# Editing a minibinder against an Escherichia coli HEAT-repeat protein

The surface covered by this binder lay on a lyase containing HEAT-repeat protein from Escherichia coli. It was largely helical, with a patch of nonpolar side chains bordered by acidic ones. The binder was a three-helix protein of 67 residues.

Target sequence, possibly one domain of the protein: MEMSETGPAFAININKYDNSDIRDCFVEMLQDKNEEVRIEAIIGLSYRKDKRVLSVLCDELKKNTVYDDIIEAAGELGDKTLLPVLDTMLYKFDDNEIITSAIDKLKRS

Starting binder: SVKEIFEATRRIVREYLAKHPATEATKKKLRRFLRSQYVAMRFKARFEGGDKEEADRLYEELKKLVE

The two are predicted to dock like this:
């Protein structure tokens, strides 16, 4: 078994756990001083379909520089109210299959 | 523990880099992995009485492996 294949699986260990304490902790982390913590909180809540992340996620998508992880999280959350901001991003950012994929995910949900 | 997550993460990164060229694509994948492991250490500190400052210090050490 290659280490690269265990890396994502090891990160998913946290994703095997879903309860209100974990979700509440991620919500607190949305305001962490460290941007990397905020990004992981957005991902963690989106994976768990916790709509409390929606406003923060929408704000992140509107920024001039947007991490791929945030765009992927938009598709994972599955909330169609994100479609207008994702459509705007297609005009703002060239050559963006990640944005198109997130849009397709939202349209299929 | 926080230290256990750190040591496992360091081993995984070292083994991966021993097998794969350190391309920018590889480094990007590893940095995403490190970020997720840092948050795992923060959860350990939060829920199991670990040390947040230790998690912060150990994350800085892990980042050096990819830079």

All structures and effects described here came from computation, and none was measured in an experiment.

At the start, the binder's second helix made most of the contacts. Its Phe43 rested against the target's Ile14, Ile22, Cys25, Phe26 and Met29, while its Arg32, Arg35, Arg42 and Arg46 formed salt bridges with the acidic border. Each mutant was made from, and compared with, the working design, meaning the best design up to that point.

## Mutant 1: Lys4 and Ala44

Lysine in place of Glu4 and alanine in place of Lys44 were predicted to stabilize the complex. Neither position, in the first and second helices respectively, held a steady target contact before or after. The binder shifted on the target, but the contacts did not explain the gain. Both edits were carried forward.

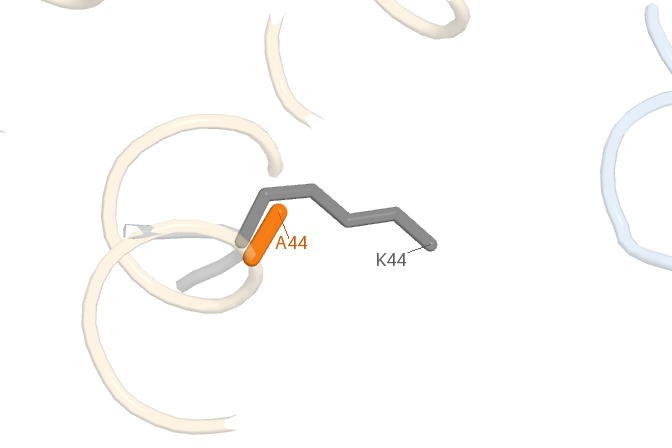
Alanine in place of Lys44, with the old side chain gray and the new one orange; target residues, blue in close-ups, are too distant to appear here. Here and below, any dashes link polar atoms that lie close in one sampled model; the description keeps to bonds found in a majority of the models.

## Mutant 2: Arg4, Ala42 and Ala46

With arginine in place of Lys4 and alanine in place of both Arg42 and Arg46, the mutant was predicted to bind far worse. It could not be placed reliably on the target. Arg42 and Arg46 had paired with the target's Asp32 and Glu28, and removing both salt bridges, with only methyl groups left behind, probably contributed.

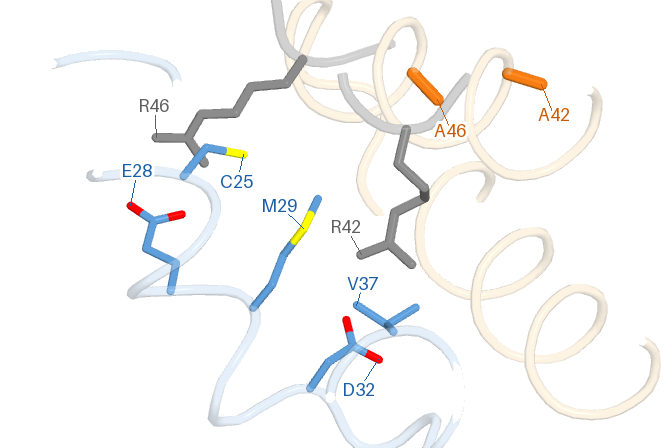
Alanine in place of Arg42 and Arg46, laid onto the earlier pose near target Glu28, Met29 and Asp32.

## Mutant 3: Val12, Phe37 and Phe40

Valine in place of Ile12, with phenylalanine in place of both Gln37 and Ala40, was predicted to destabilize the complex greatly. Of the original residues, only Gln37 had even brushed the target, at Ala11 and Ile12. Two new rings on the second helix may have crowded the interface, though no dependable pose emerged to show it.

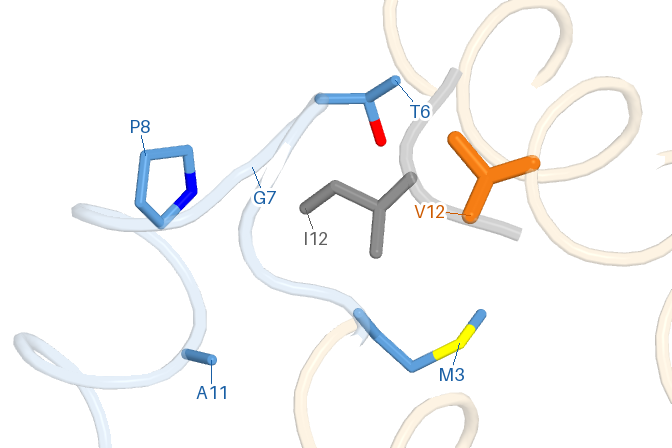
Valine in place of Ile12, with target Gly7, Pro8 and Ala11.

## Mutant 4: Met38 and Tyr40

Much worse binding was predicted for methionine in place of Tyr38 and tyrosine in place of Ala40. Met38 kept the contact with target Val37 and added Glu36, while Tyr40 newly reached target Ile12 and Ile14. However, the binder shifted, and its Phe47 left target Asp21. The local gains may have come at the expense of the overall fit.

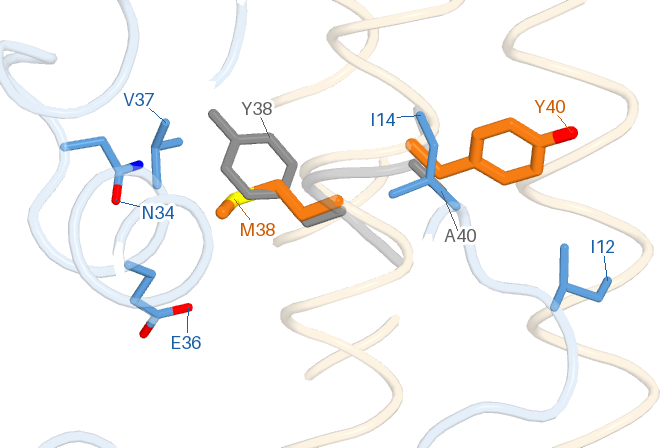
Methionine in place of Tyr38 and tyrosine in place of Ala40, with target Ile12, Ile14, Glu36 and Val37.

## Mutant 5: Tyr5 and Leu11

Tyrosine in place of Ile5 and leucine in place of Arg11, both in the first helix, gave a mutant predicted to bind far worse. Neither old residue had touched the target steadily, and afterward Tyr5 only grazed target Phe10. The contacts left this loss unexplained.

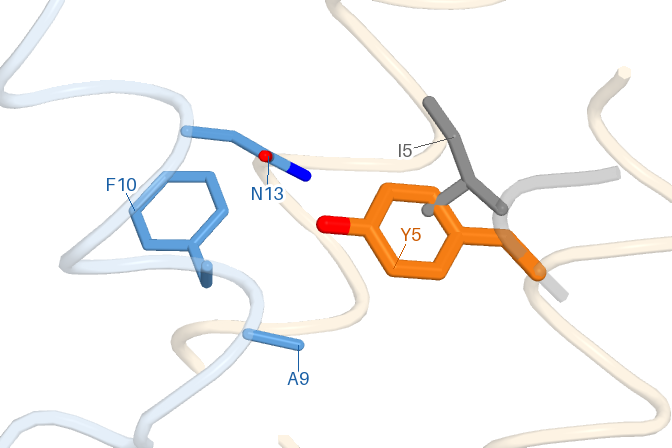
Tyrosine in place of Ile5, with target Ala9, Phe10 and Asn13.

## Mutant 6: Ile43 and Met46

Isoleucine in place of Phe43 and methionine in place of Arg46 were predicted to stabilize the complex. In the target's nonpolar patch, Ile43 retained Cys25 and Phe26 and exchanged Ile14 and Ile22 for Phe10 and Met29. One helical turn away, Met46 lay against target Cys25, where arginine had bridged to Glu28. A branched side chain and a flexible one may together have fitted this patch more closely, although neither was tested alone. Both entered the working design.

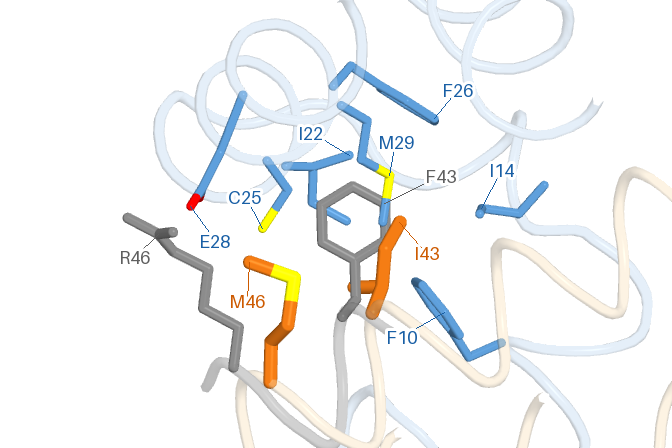
Isoleucine in place of Phe43 and methionine in place of Arg46, with target Phe10, Cys25, Phe26, Glu28 and Met29.

## Mutant 7: Trp38 and Asn63

Tryptophan in place of Tyr38 and asparagine in place of Lys63 were predicted to destabilize the complex severely. The larger ring kept target Val37 and added Asn34. In the third helix, however, position 63 lost its faint contact with target Glu36, and Tyr59 stopped packing against that residue. A looser hold around Glu36 was one possible cause.

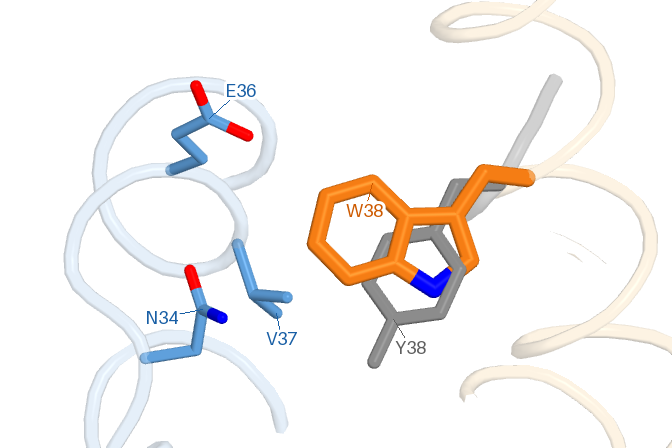
Tryptophan in place of Tyr38, with target Asn34, Glu36 and Val37.

## Mutant 8: Thr5, His35 and His46

A mutant with threonine in place of Ile5 and histidine in place of both Arg35 and Met46 was predicted to bind much worse. Its position on the target was uncertain. In the working design, Ile5 touched target Ala11, Met46 touched Cys25, and Arg35 bridged to Glu40 and Asp69. Histidine is short and mostly uncharged at neutral pH, so it probably could not replace those bridges, while the other edits made nonpolar contacts more polar.

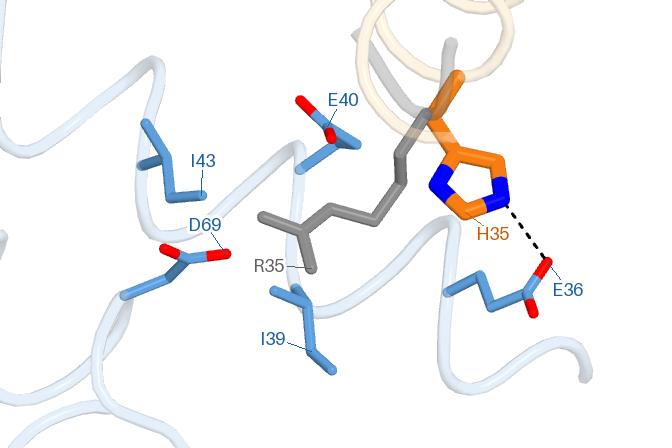
Histidine in place of Arg35, with target Glu36, Glu40 and Asp69.

## Mutant 9: Ala4 and Ser38

Alanine in place of Lys4 and serine in place of Tyr38 brought a large predicted loss of stability. Ala4 scarcely reached target Pro8, against which lysine had rested, and Ser38 lost target Val37. The binder's Val39 gained target Phe26, but this apparently did not make up for the two shortened side chains.

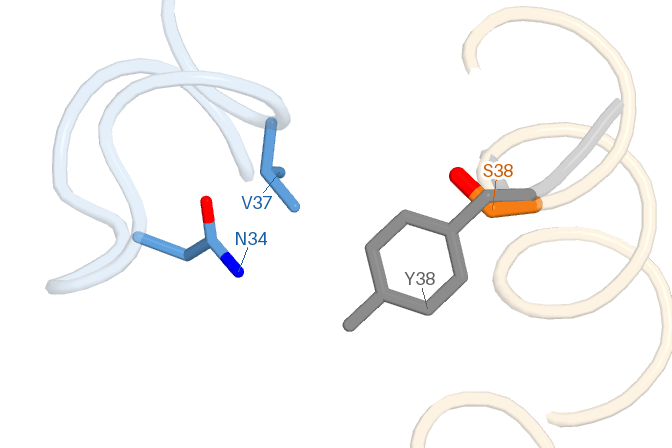
Serine in place of Tyr38, with target Asn34 and Val37.

## Mutant 10: Tyr35, Asp37 and Ala47

Tyrosine in place of Arg35, aspartate in place of Gln37 and alanine in place of Phe47 were predicted to destabilize the complex greatly. No trustworthy pose remained. The edits removed the charge at position 35, altered a residue that had hydrogen-bonded to the backbone of target Ala11, and deleted a ring that had touched target Met3, Thr6, Asp21 and Cys25. Any of these could have mattered.

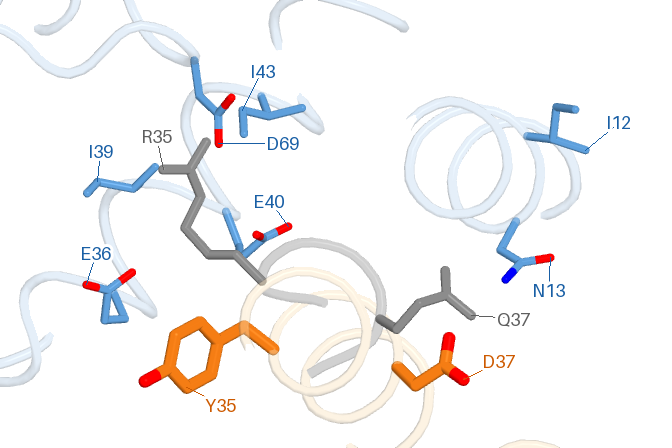
Tyrosine in place of Arg35 and aspartate in place of Gln37, with target Ile12, Asn13, Glu40 and Asp69.

## Mutant 11: Met37, Arg43 and Leu48

Binding was predicted to be far worse with methionine in place of Gln37, arginine in place of Ile43 and leucine in place of Glu48. The new contacts could not be assigned with confidence. Nonpolar side chains could hardly reproduce the hydrogen bonds from Gln37 and Glu48 to target Ala11 and Thr6, and Arg43 would presumably have pushed a charge into the nonpolar patch.

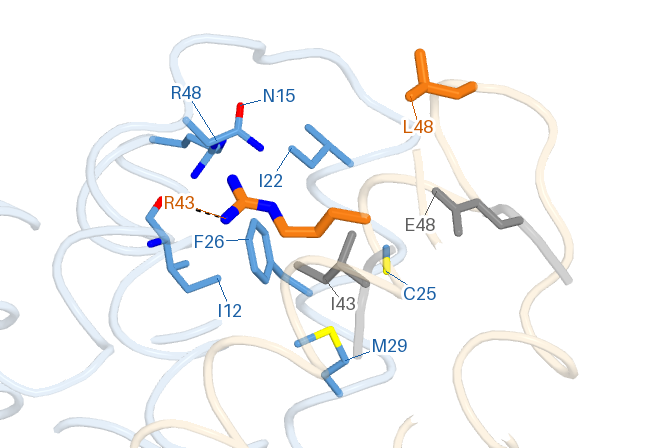
Arginine in place of Ile43 and leucine in place of Glu48, with target Ile22, Cys25, Phe26 and Met29.

## Mutant 12: Lys35 and Ala36

Lysine in place of Arg35 and alanine in place of Ser36 were predicted to destabilize the complex markedly. Lys35 formed neither of arginine's salt bridges and only skimmed target Glu36 and Glu40, while position 36 remained marginal. Elsewhere, Val39 gained target Phe26 and Met46 gained Met29. Positive charge alone thus seemed insufficient at position 35, perhaps because arginine's broad guanidinium group can span two carboxylates more readily than lysine's amine.

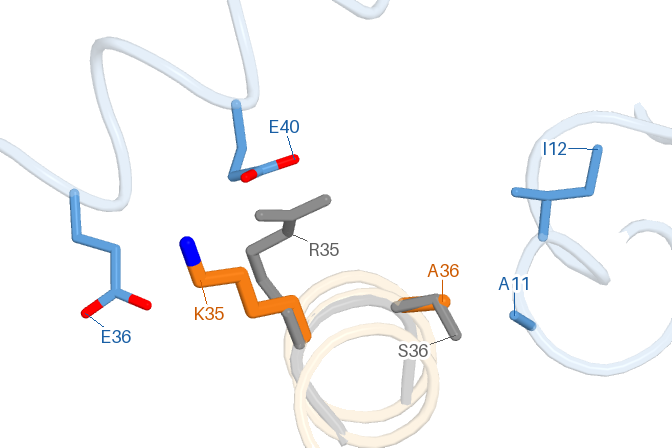
Lysine in place of Arg35 and alanine in place of Ser36, with the old binder laid onto the new pose near target Ala11, Glu36 and Glu40.

## Mutant 13: Lys32, Arg43 and Pro59

With lysine in place of Arg32, arginine in place of Ile43 and proline in place of Tyr59, the mutant was predicted to bind far worse. It had no well-defined pose. Arg32 had paired with target Asp69 and Glu72, and Tyr59 had hydrogen-bonded to target Glu36. Besides endangering these contacts, the edits again aimed a charge at the nonpolar patch, and proline may have distorted the third helix.

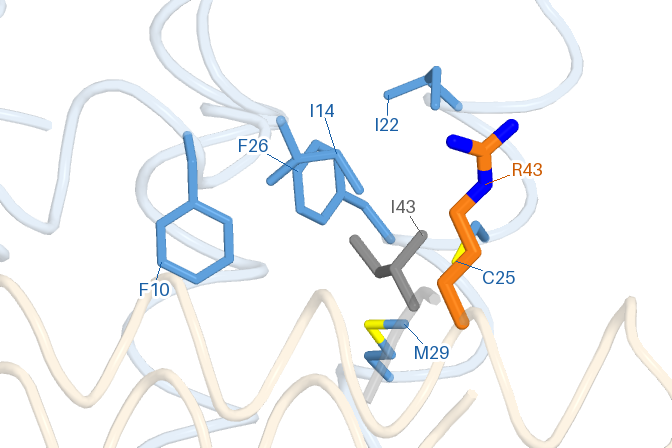
Arginine in place of Ile43, with target Phe10, Cys25, Phe26 and Met29.

## Mutant 14: Glu35 and Trp47

Glutamate in place of Arg35 and tryptophan in place of Phe47 were predicted to destabilize the complex severely. The binder's placement became unreliable. In the former pose, Glu35 would have faced target Glu40 and Asp69, probably turning attraction into repulsion. The larger ring at position 47 may also have fitted poorly beside target Asp21 and Cys25.

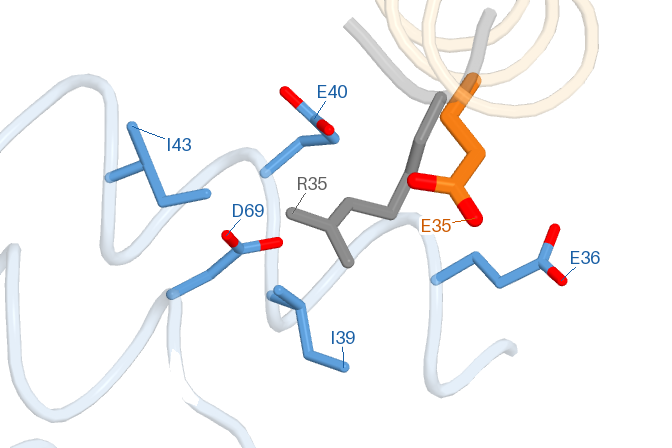
Glutamate in place of Arg35, with target Glu36, Glu40 and Asp69.

## Mutant 15: Leu38, Gly39 and Lys42

Leucine in place of Tyr38, glycine in place of Val39 and lysine in place of Arg42 gave a mutant predicted to bind better. Leu38 lay against target Glu36 as well as Val37. Gly39 gave up valine's packing against target Met29, Val37 and Glu40, but Lys42 now covered Met29 and Val37 while preserving the salt bridge to Asp32.

The binder's Arg35 also gained target Ile39, and Met46 gained Glu28 and Met29. Glycine usually weakens a helix, but removing the valine may have let its neighbors settle closer to the target. The three edits, whose effects could not be separated, were all carried forward.

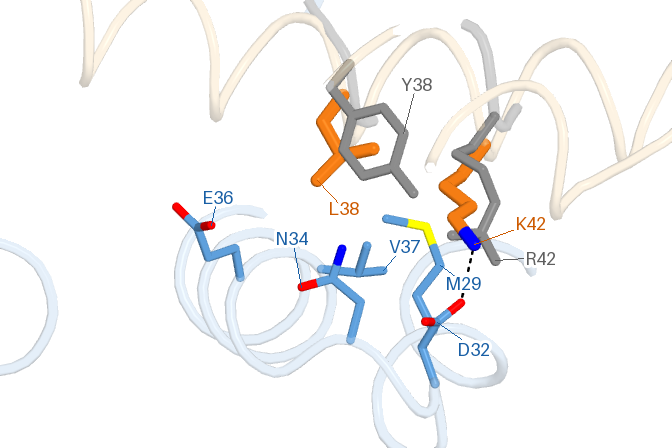
Lysine in place of Arg42 and leucine in place of Tyr38, with target Met29, Asp32, Glu36 and Val37.

## Mutant 16: Ile35, Asp36 and Thr44

Much worse binding was predicted for isoleucine in place of Arg35, aspartate in place of Ser36 and threonine in place of Ala44. Ile35 touched target Glu40 but made no salt bridges, Asp36 brought a negative charge close to that same glutamate, and position 44 stayed peripheral. The binder's Ser1 and Gln37 also lost hydrogen bonds to the target backbone. A poorer charge match with the acidic border was a likely contributor.

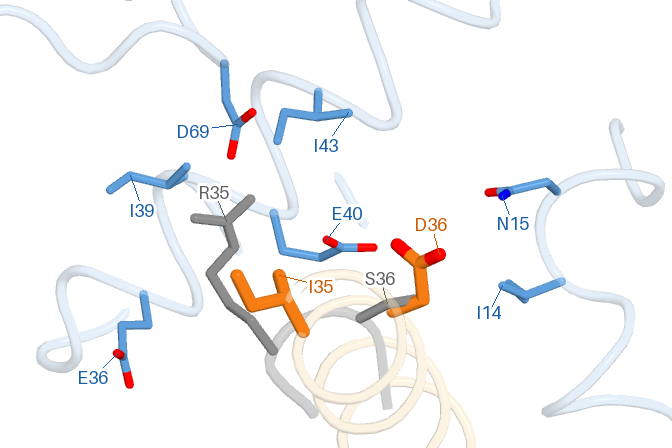
Isoleucine in place of Arg35 and aspartate in place of Ser36, with target Ile14, Glu40 and Asp69.

## Mutant 17: Phe36 and Arg42

Phenylalanine in place of Ser36 and arginine in place of Lys42 were predicted to destabilize the complex. Arg42 reproduced lysine's contacts, and Phe36 pressed against target Ile14 and Asn15, where serine had made little contact. Meanwhile, the binder's Lys4, Ile12 and Ala40 parted from target Pro8, Ile12 and Ala11, respectively. The new ring may have propped open that side of the interface.

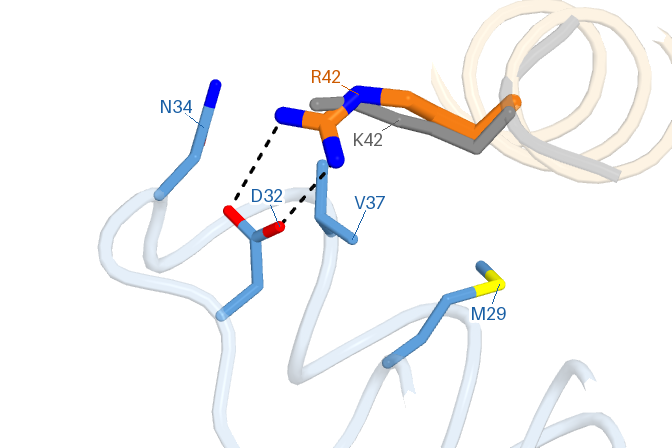
Arginine in place of Lys42, with target Met29, Asp32 and Val37.

## Mutant 18: Gln8, Ser44 and Asn48

Glutamine in place of Ala8, serine in place of Ala44 and asparagine in place of Glu48 left predicted binding about the same. Gln8, in the first helix, added a hydrogen bond to the backbone of target Pro8, and Ser44 added one to that of Thr6. Asn48 kept the bond to Thr6 and touched target Ser4. Such bonds replace others made with water, which may explain the lack of benefit. These edits were not retained.

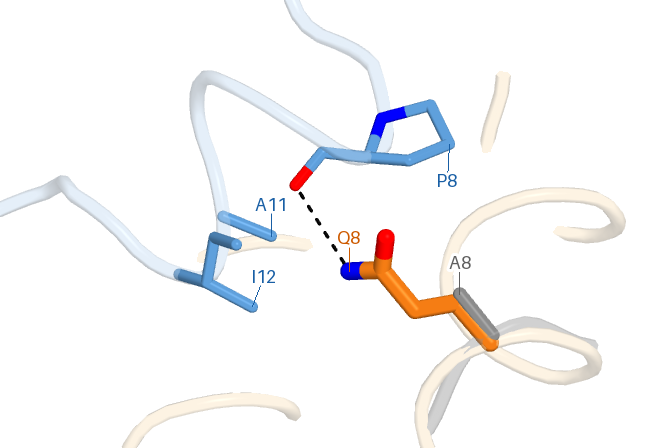
Glutamine in place of Ala8, with target Pro8, Ala11 and Ile12.

## Mutant 19: Leu4 and His35

With leucine in place of Lys4 and histidine in place of Arg35, the mutant was predicted to bind worse. Leu4 stayed against target Pro8. His35 preserved arginine's packing and hydrogen-bonded to target Glu40 and the Glu36 backbone, but made neither salt bridge. The binder's Arg32 switched from target Asp69 to Glu40, so Asp69 lost both partners, a plausible source of the decline.

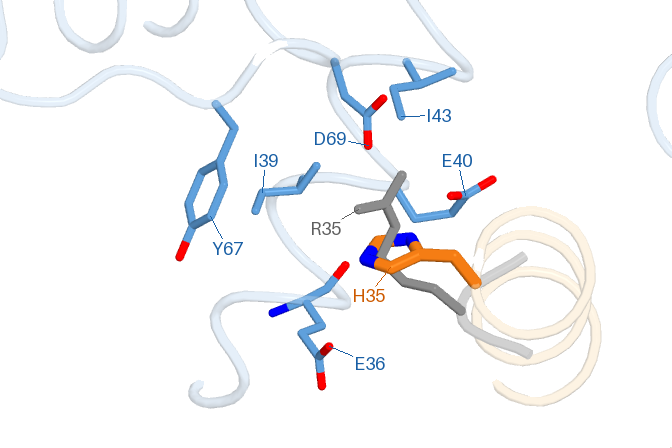
Histidine in place of Arg35, with target Glu36, Ile39, Glu40 and Asp69.

## The final design

Mutant 15 was the best overall and was predicted to bind far better than the starting binder, with a confidently modelled interface. It carried Lys4 and Ala44 from mutant 1, Ile43 and Met46 from mutant 6, and its own Leu38, Gly39 and Lys42.

Final binder: SVKKIFEATRRIVREYLAKHPATEATKKKLRRFLRSQLGAMKIAAMFEGGDKEEADRLYEELKKLVE

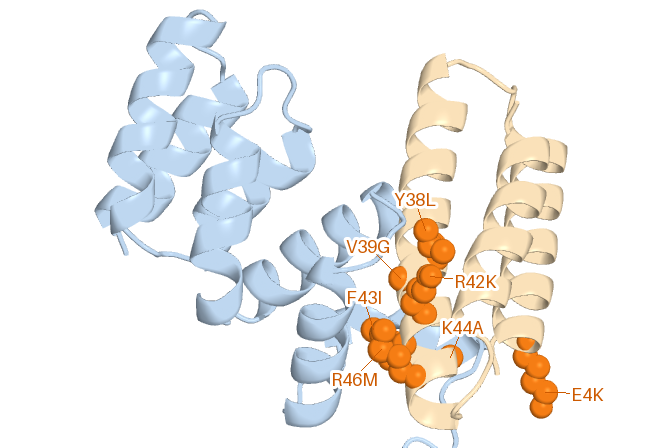
The whole final complex, with the target pale blue, the binder pale orange and side chains that differ from the start as orange spheres.

## What this target wants from a binder

The predictions favored a second helix that combined nonpolar packing with well-placed positive charges. Ile43, Met46 and Phe47 covered the region around target Cys25 and Met29, while Arg32, Arg35 and Lys42 paired with the acidic border. Arginine was the clearest preference at position 35, since every mutant replacing it fared worse, although each carried other edits. Both lysine and arginine at position 42 reached target Asp32. Leucine at position 38 was favored in company with Gly39 and Lys42, whereas mutants bearing serine, methionine or tryptophan there were not.

Around this core, the first helix covered target Pro8 and Ala11, Gln37 and Glu48 supplied hydrogen bonds, and Tyr59 and Lys63 held target Glu36. The predictions argued against acidic residues at positions 35 and 36, arginine at position 43, and bulky rings at positions 36 and 40. Added contacts were not enough in themselves, and the favored design gained its packing while keeping salt bridges to target Asp32, Glu40 and Asp69.